# Reading a Minibinder Interface on a Surface-Adhesin Protein E-like Domain

The target is a surface-adhesin protein E-like domain-containing protein from Enterobacterales, and the sequence shown may be one domain of it. The binder is a 78-residue minibinder. Structures and binding effects alike are computed here; however plausible, they are predictions and not measurements.

Target sequence: MKKLIWLALLMLAGCTGISKPQPQAPAQAPAGLIKILADDRVTSYVDFRVISTYQGNSHLRRFYFINNYAEQTLIIKKPPVYVSSSRAIDVINCDKNQRAVMGRTLFSKPFAEGDLIHAELDVGQWETFPKDSLFGIIAETMCSIPVEKLKPEPAKENRKPLLD

Starting binder sequence: MEEKEKKKKEFIKLALLQLEMFKELMKNGFEIEDPEEIKFDDYPFDNEKTSIRIKFLPDGRYIVKLSFDGEIITFYVR

Modelled complex:
């Protein structure tokens, strides 16, 4: 008993220093996310929880691509709101090895959580990728799912963004 | 051949990432066309024919067979 109390006091003493509060470490990635890229600025994930067609097209695969940023960007001053992550609508064309980004949403917390800050719907440009690339193996994975085994396309986001 | 060894290492990294993605796909309730074996023939990789073959074993392991420049690389992953 005395040893446990002594160890607990040591931990508390270390935590009660006058140093600045540490930002909370990002939570571990939710189940269903696979890290595909990381550098000192961005960690990128593919979301495997919901993979669908895009607008009813059987040759297309729609999924979320999530970026967590190492440095938060202040985007609203009062009250202060920072961007910590983004979530993109990625679409792969299984017939042509092409990718497009059809929209992007900014979030105040990692992993596309917290406040929905801004949503941008884009008509993305189709870009060809090499088969021996990162998007090449992502495409082979997404395109290996038979159309009848895909999940329903997610409903349009109806939350009001903070920036309008 | 330092350049060739570097490309082989990148190919192995991509193959292992591919396996991780297929495992996650299965965890999320998706099915694939050939659930006992996944094949990537003619995977283009710097002027050389390559392939990735992943077979699901009954004991819950995976056999990963890679072909790179005529070399077969086989390993087991859980």
């Amino acid at each position: 008993m005395k040893k446990l109390i002594w160890l607990a006091l040591l931990m508390l003493a270390g935590c009660t220093g006058i140093s600045k509060p540490q930002p909370q470490a990002p939570a571990q990635a939710p189940a269903g996310l696979i890290k595909i890229l990381a550098d000192d600025r961005v960690t990128s994930y593919v979301d495997f929880r919901v993979i669908s067609t895009y607008q009813g097209n059987s040759h297309l695969r729609r999924f979320y691509f999530i970026n967590n940023y190492a440095e938060q960007t202040l985007i609203i001053k009062k009250p202060p709101v920072y961007v910590s992550s983004s979530r993109a609508i990625d679409v792969i064309n299984c017939d042509k090895n092409q990718r497009a980004v059809m929209g992007r949403t900014l979030f105040s917390k990692p992993f596309a959580e917290g406040d929905l800050i801004h949503a941008e719907l884009d008509v993305g440009q189709w870009e060809t990728f090499p088969k021996d690339s990162l998007f090449g193996i992502i495409a082979e994975t997404m395109c290996s799912i038979p159309v009848e085994k895909l999940k329903p396309e997610p409903a349009k986001e109806n939350r009001k963004p903070l920036l309008d | 051949m330092e350049e060739k060894e570097k490309k082989k290492k990148e190919f192995i990294k991509l193959a292992l990432l591919q396996l991780e993605m297929f495992k996650e796909l299965m965890k999320n309730g998706f099915e694939i066309e050939d659930p006992e074996e996944i094949k990537f023939d003619d995977y283009p990789f710097d002027n050389e024919k390559t392939s990735i073959r992943i077979k699901f074993l009954p004991d819950g392991r995976y056999i990963v067979k890679l072909s790179f420049d005529g070399e077969i690389i086989t390993f087991y992953v859980r």

## The site

The target offers a largely hydrophobic surface: Ile34 and Ile36 on strands, Leu134, Ile137 and Ile138 on a helix, and Phe48, Ile51 and Ile145 in loops. Charged residues, among them Asp132, Glu140, Lys149 and Lys151, lie around it. The binder lays its first helix across this surface, and the loop after it (residues 30 to 33) reaches toward Lys149. Each candidate below carries several mutations and is compared with the parent, the best design so far.

## The first helix over Ile137 and Phe48

Candidate 1 combines Q18I, M21L and N28V. Predicted affinity falls sharply, and the parent stays. In the parent, Gln18 rests on the target's Ile137, Met21 touches Phe48, Ile137, Ile138 and Thr141, and Asn28 sits against Phe48 and Arg49 while its backbone hydrogen-bonds to Lys151. The new complex is not placed confidently, so its contacts cannot be read. Leu21, branched and less flexible than Met, may fill its spot less well, but the three mutations are not separated.

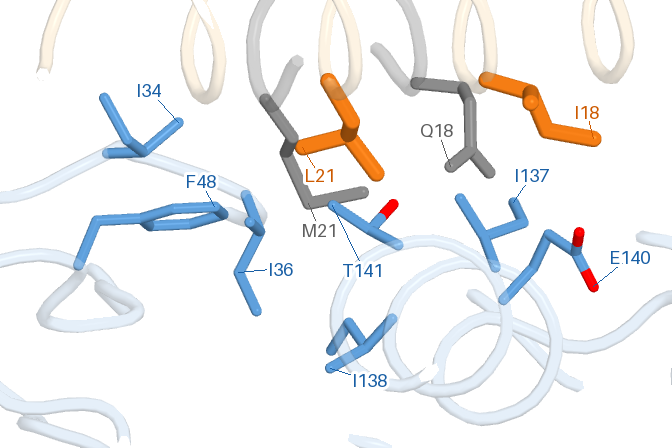
Binder mutations M21L and Q18I, with old side chains in gray, new ones in orange, and target residues including Phe48, Ile137 and Ile138 in blue. Dashes in these pictures mark polar contacts in a single prediction; only those that persist from model to model count as bonds in the text.

Candidate 2 carries F22W, E24D and L25M. The predicted effect is strongly negative, so the parent is kept. Phe22 had packed on Thr141 and Ser144, and Leu25 on Phe48, Thr141 and Ile145. The Glu24 side chain had hydrogen-bonded to the backbone of Gly32. No reliable arrangement replaces these contacts. Asp is shorter than Glu and may not reach Gly32, though Trp22 and Met25 could share the blame.

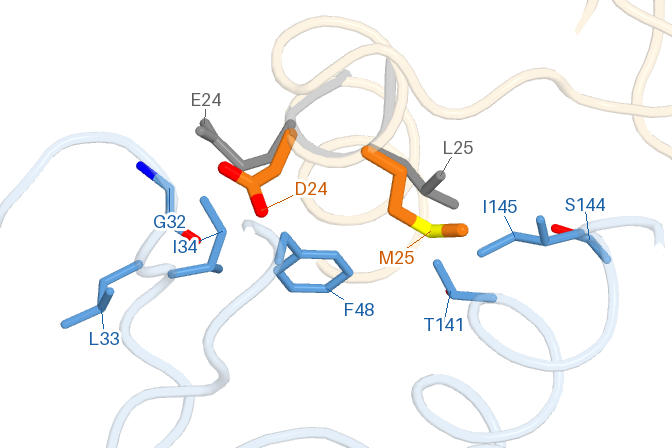
Binder mutations E24D and L25M, laid onto the parent's pose, near target residues Gly32, Ile34, Phe48 and Ile145.

Candidate 3 brings together L17M, Q18D and E20D. Its modelled interaction is far weaker, and the parent is unchanged. Leu17 and Gln18 both lean on Ile137 in the parent, while Glu20 covers Ile34. The model settles on no dependable pose for the mutant. One plausible factor is Asp18, which puts a charge where the neighbor is hydrophobic Ile137.

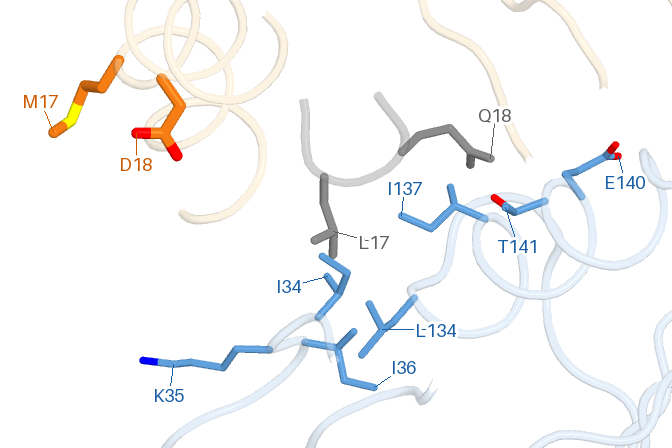
Binder mutations Q18D and L17M, laid onto the parent's pose, near target residues Leu134, Ile137 and Glu140.

## From the helix to the Lys149 loop

Candidate 4 has L17M, E31Y and F40E. Predicted affinity is essentially unchanged, and the parent is retained. Met17 keeps Ile137 and adds Ile36 and Leu134. Tyr31 gives up the salt bridge Glu31 made with Lys149, but still packs on that lysine and on Pro146. Glu40 loses Phe40's contact with Glu140. Elsewhere, Gln18 gains a hydrogen bond to Glu140 and Met21 lets go of Ile137. Gains and losses may simply offset.

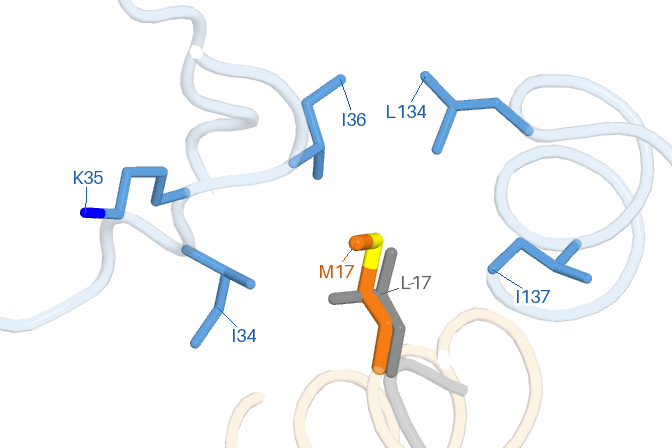
Binder mutation L17M beside target residues Ile36, Leu134 and Ile137.

Candidate 5 tests L17R, Q18N and E20T. The predicted effect is negative, and large; the parent remains. These positions covered Ile137 and Ile34, and the mutant's own contacts cannot be trusted because its pose is uncertain. Arg17 probably suits this patch poorly, since it sets a positive charge against hydrophobic side chains, but Asn18 and Thr20 change at the same time.

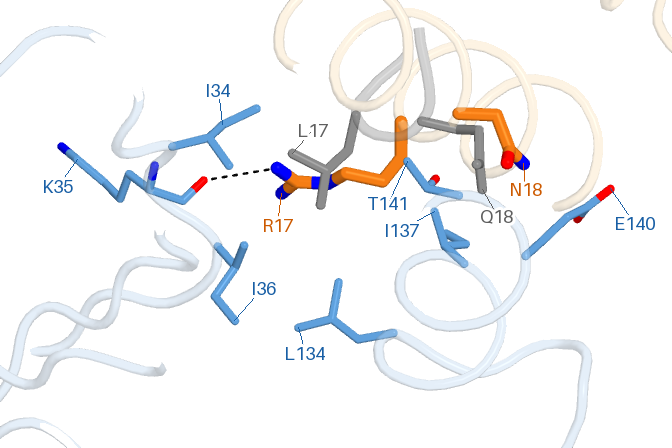
Binder mutations L17R and Q18N near target residues Ile36, Leu134, Ile137 and Glu140.

Candidate 6 introduces L14V, N28S and E33P. Predicted affinity drops by a wide margin, leaving the parent in place. Leu14 had packed on Ile137, Asn28 on Phe48 and Arg49, and Glu33 had paired backbone to backbone with Ser144. The prediction offers no firm replacement for any of them. Proline has a reduced capacity for backbone hydrogen bonding, which may cost the Ser144 pairing; the smaller Val14 and Ser28 may also contribute.

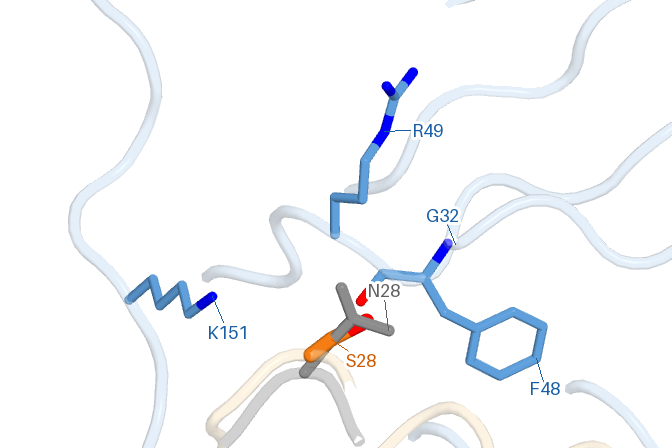
Binder mutation N28S near target residues Gly32, Phe48, Arg49 and Lys151.

## Around Phe48 and Ile145

Candidate 7 contains L17I, L25Q and F45L. The modelled interaction weakens greatly, and the parent holds. Leu25 sits among Phe48, Thr141 and Ile145 in the parent, Leu17 on Ile137, and Phe45 on Asp132. With the mutant's placement unclear, the likeliest inference is that polar Gln25 is a poor match for hydrophobic neighbors. The other two mutations are not ruled out.

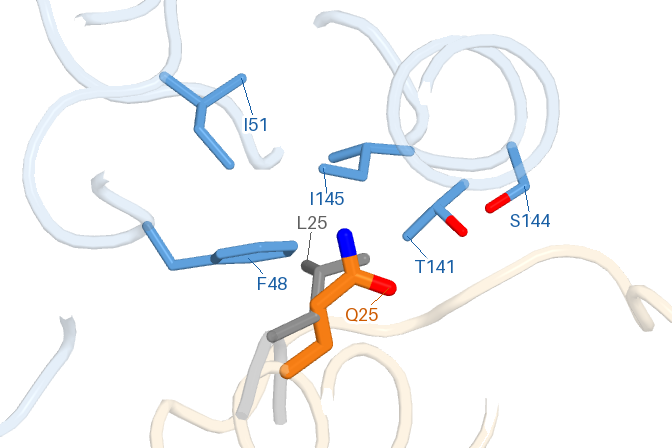
Binder mutation L25Q near target residues Phe48, Ile51, Thr141 and Ile145.

Candidate 8 pairs L25N with Q18L and F45R. Again predicted affinity falls far below the parent, which is kept. The same three regions are disturbed: Ile137 beneath residue 18, the Phe48 and Ile145 pocket around residue 25, and Asp132 beside residue 45. No contact is confidently modelled. Asn25 is both polar and shorter than Leu, a probable handicap, though not an isolated one.

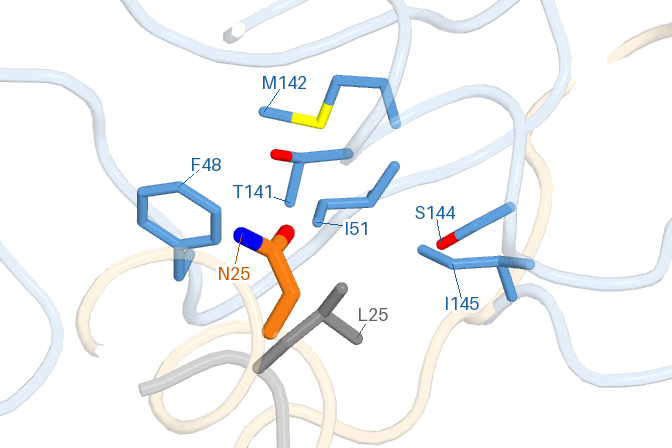
Binder mutation L25N, laid onto the parent's pose, near target residues Phe48, Thr141 and Ile145.

Candidate 9 holds L25F, E31L and E33S. The predicted effect is heavily negative; the parent does not change. Phe25 stays hydrophobic but is larger than Leu, so it may not fit the space by Phe48, Thr141 and Ile145. Leu31 cannot keep the salt bridge to Lys149, yet Tyr31 in candidate 4 also lacked it at little predicted cost. Glu33 had bonded to Ser144 through its backbone, and the uncertain pose does not show whether Ser33 still does.

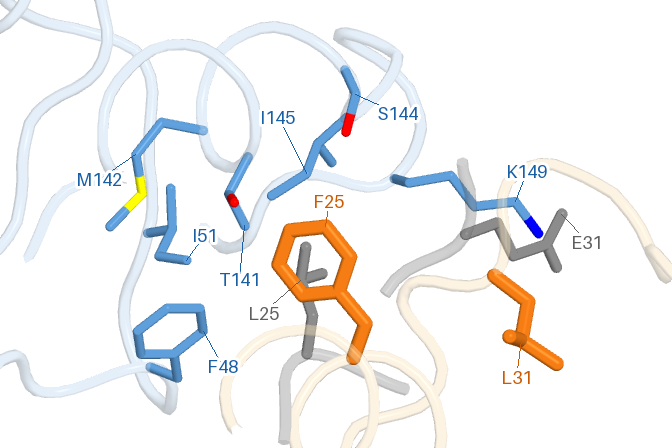
Binder mutations L25F and E31L near target residues Phe48, Ile145 and Lys149.

## The Lys151 end and Asp132

Candidate 10 joins F22Y, N28L and T50R. Predicted affinity rises, and this candidate becomes the parent. Tyr22 keeps Thr141 but drops Ser144. Leu28 loses the backbone hydrogen bond to Lys151, holds Phe48 and Arg49, and adds Gly32. Arg50, on the first strand, packs on Asp132 and forms a salt bridge where Thr50 had no steady contact. Some contacts disappear: Met21 with Ile137, Glu24 with Phe48, Phe30 with Val50. The new opposite-charge pairing at Asp132 is a reasonable explanation, but the mutations are untested singly.

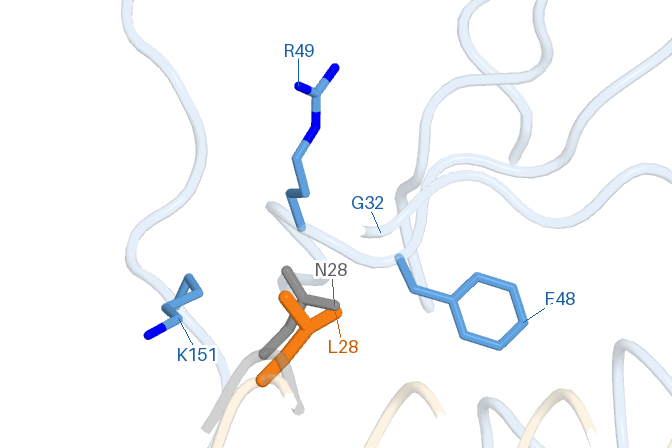
Binder mutation N28L near target residues Gly32, Phe48, Arg49 and Lys151.

Candidate 11 adds F30Y, I38R and K39R. The modelled interaction gets stronger, and all three mutations pass into the new parent. Tyr30 still packs on Ile51, Ile145 and Lys151, as Phe30 did, and its side chain now hydrogen-bonds to the backbone of Phe48, Arg49 and Ile51. Arg38 and Arg39, on the second helix, make no steady target contact, as was true of the residues they replace. Tyr30 probably helps by being both aromatic and polar, though the arginines' share is unknown.

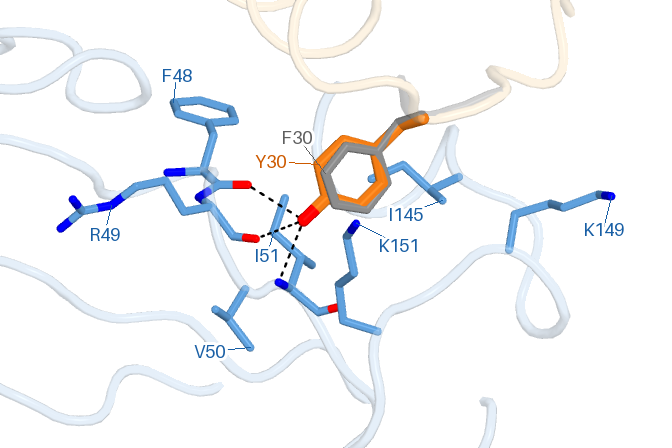
Binder mutation F30Y near target residues Phe48, Arg49, Ile51, Ile145 and Lys151.

## Along the helix, from Asp132 to Gly32

Candidate 12 makes the mutations E20P, Y22H and E24D. Predicted affinity falls steeply, so the parent stands. Glu20 had covered Ile34, Tyr22 had touched Thr141, and Glu24 had bonded to the backbone of Gly32. None of this can be traced in the mutant, whose pose is unreliable. Pro20 is a likely culprit because proline disrupts helices, but Asp24 and His22 accompany it.

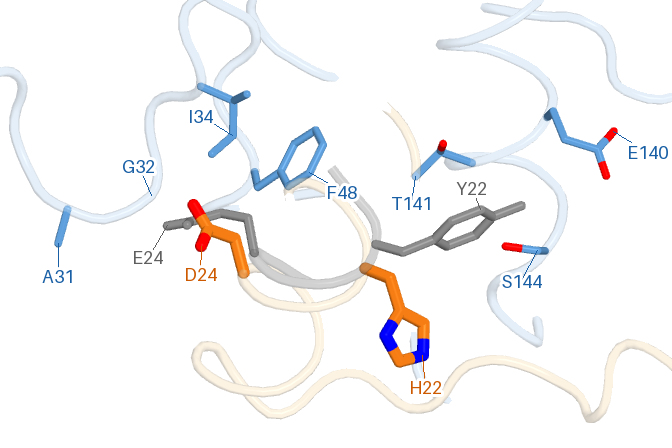
Binder mutations E24D and Y22H near target residues Gly32, Ile34, Phe48 and Thr141.

Candidate 13 includes L14K, Q18M and Y30N. The predicted effect is strongly negative, and the parent persists. Here Leu14 packs on Ser133, Leu134 and Ile137, Gln18 touches Ile137 and hydrogen-bonds to Glu140, and Tyr30 makes its backbone bonds near Phe48. The mutant's pose is too uncertain to show what survives. Asn30 lacks an aromatic ring, a plausible loss, while Lys14 and Met18 may add their own.

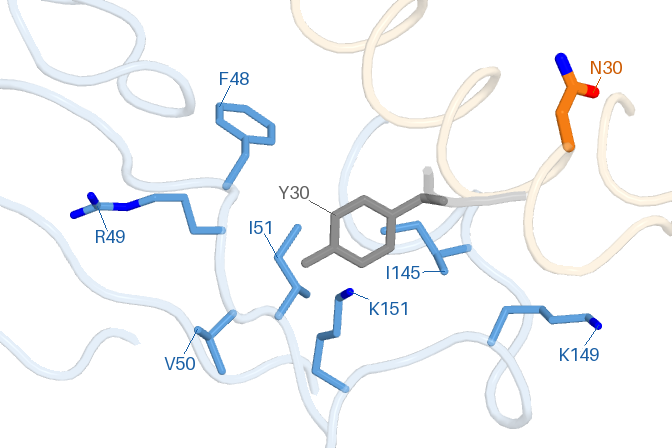
Binder mutation Y30N, laid onto the parent's pose, near target residues Phe48, Arg49, Ile51 and Lys151.

Candidate 14 applies L14E, Y22S and R50Y. Its modelled interaction is much weaker, and the parent is kept. Glu14 retains Ile137 but not Ser133 or Leu134; Ser22 and Tyr50 have no steady target contact, so Thr141 and Asp132 lose their partners there. Phe11 also leaves Asp132, Leu17 leaves Ile137, and Gln18 loses its bond to Glu140. A charged Glu14 in a mostly hydrophobic patch may contribute to this wide loosening.

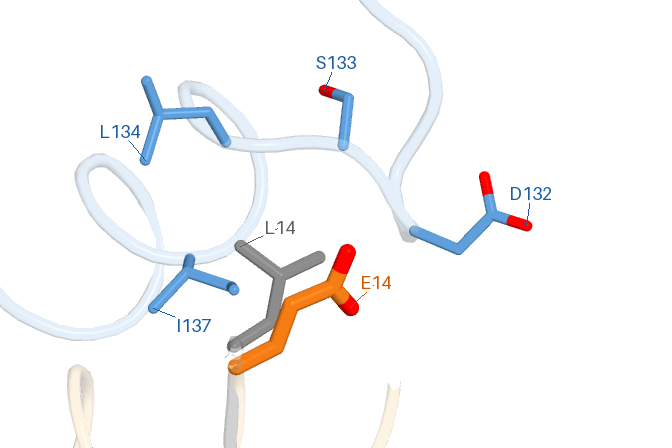
Binder mutation L14E near target residues Asp132, Ser133, Leu134 and Ile137.

Candidate 15 unites L14S, E20V and E24S. Predicted affinity falls by a large amount, and the parent is not replaced. Ser14 makes only marginal contact with Ile137, Val20 has no steady contact, and Ser24 keeps Ile34 but loses Gly32. Contacts from Phe11 to Asp132, Leu17 to Ile137 and Ile32 to Ser144 vanish too. All three new side chains are smaller, which probably leaves the surface less well covered.

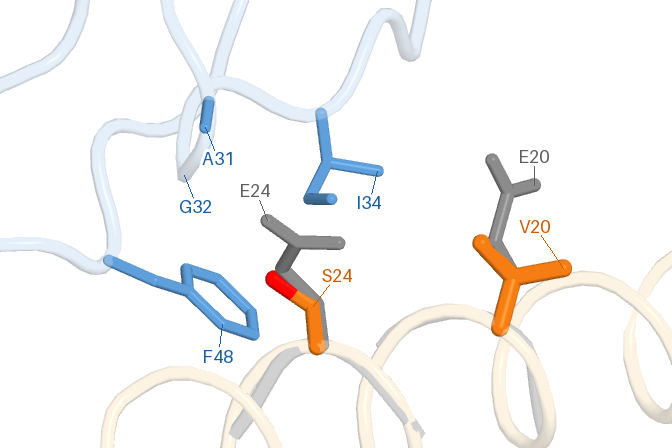
Binder mutations E24S and E20V near target residues Gly32, Ile34 and Phe48.

## The final complex

Candidate 11 is the overall best, with a predicted affinity far above the starting design's and a confidently modelled interface.

Final binder sequence: MEEKEKKKKEFIKLALLQLEMYKELMKLGYEIEDPEERRFDDYPFDNEKRSIRIKFLPDGRYIVKLSFDGEIITFYVR

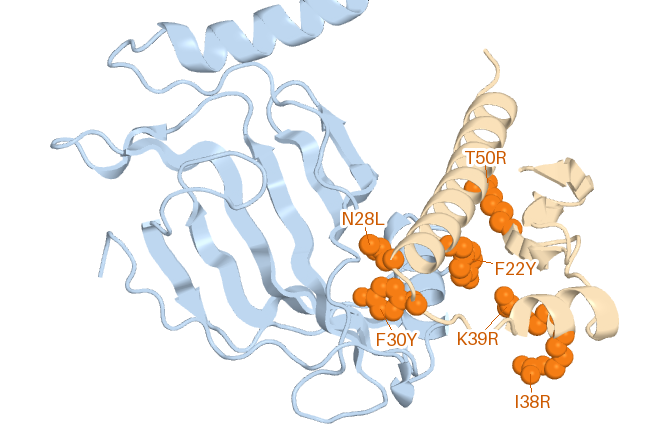
The whole final complex, with the target in pale blue, the binder in pale orange, and side chains that differ from the start shown as orange spheres.

## What this target wants from a binder

The predictions favor a helix that lays hydrophobic side chains over Ile137 and its neighbors. Leu14 and Leu17 do this in the final design. Val, Lys, Glu and Ser at 14 all appear in much weaker candidates, as do Ile and Arg at 17; Met17 is tolerated in one combination. Leu25, set among Phe48, Thr141 and Ile145, looks particularly demanding: Met, Gln, Asn and Phe all coincide with large losses, which suggests that size matters as well as polarity.

Polar residues have their places. Gln18 serves both Ile137 and Glu140, and no replacement tried there accompanies a gain. Glu24 is best kept for its bond to Gly32, since Asp and Ser both appear in weaker designs. Glu20 over Ile34 also seems worth keeping, and proline there is a clear risk.

At the far end, Leu28 and Tyr30 are favored: a hydrophobic side chain by Phe48, then an aromatic one that can also hydrogen-bond. Being hydrophobic is not enough at 28, because Val appears in a failed combination. Tyr22 against Thr141 and Arg50 beside Asp132 belong to the improved design, although their separate contributions are unknown. Position 31 is more forgiving, as Tyr can stand in for Glu near Lys149.

What to avoid, then, is charge or lost bulk at Leu14, Leu17 and Leu25, and shortened side chains at Glu24. Nearly every mutation was tested in company, so these remain predicted tendencies, best checked one mutation at a time.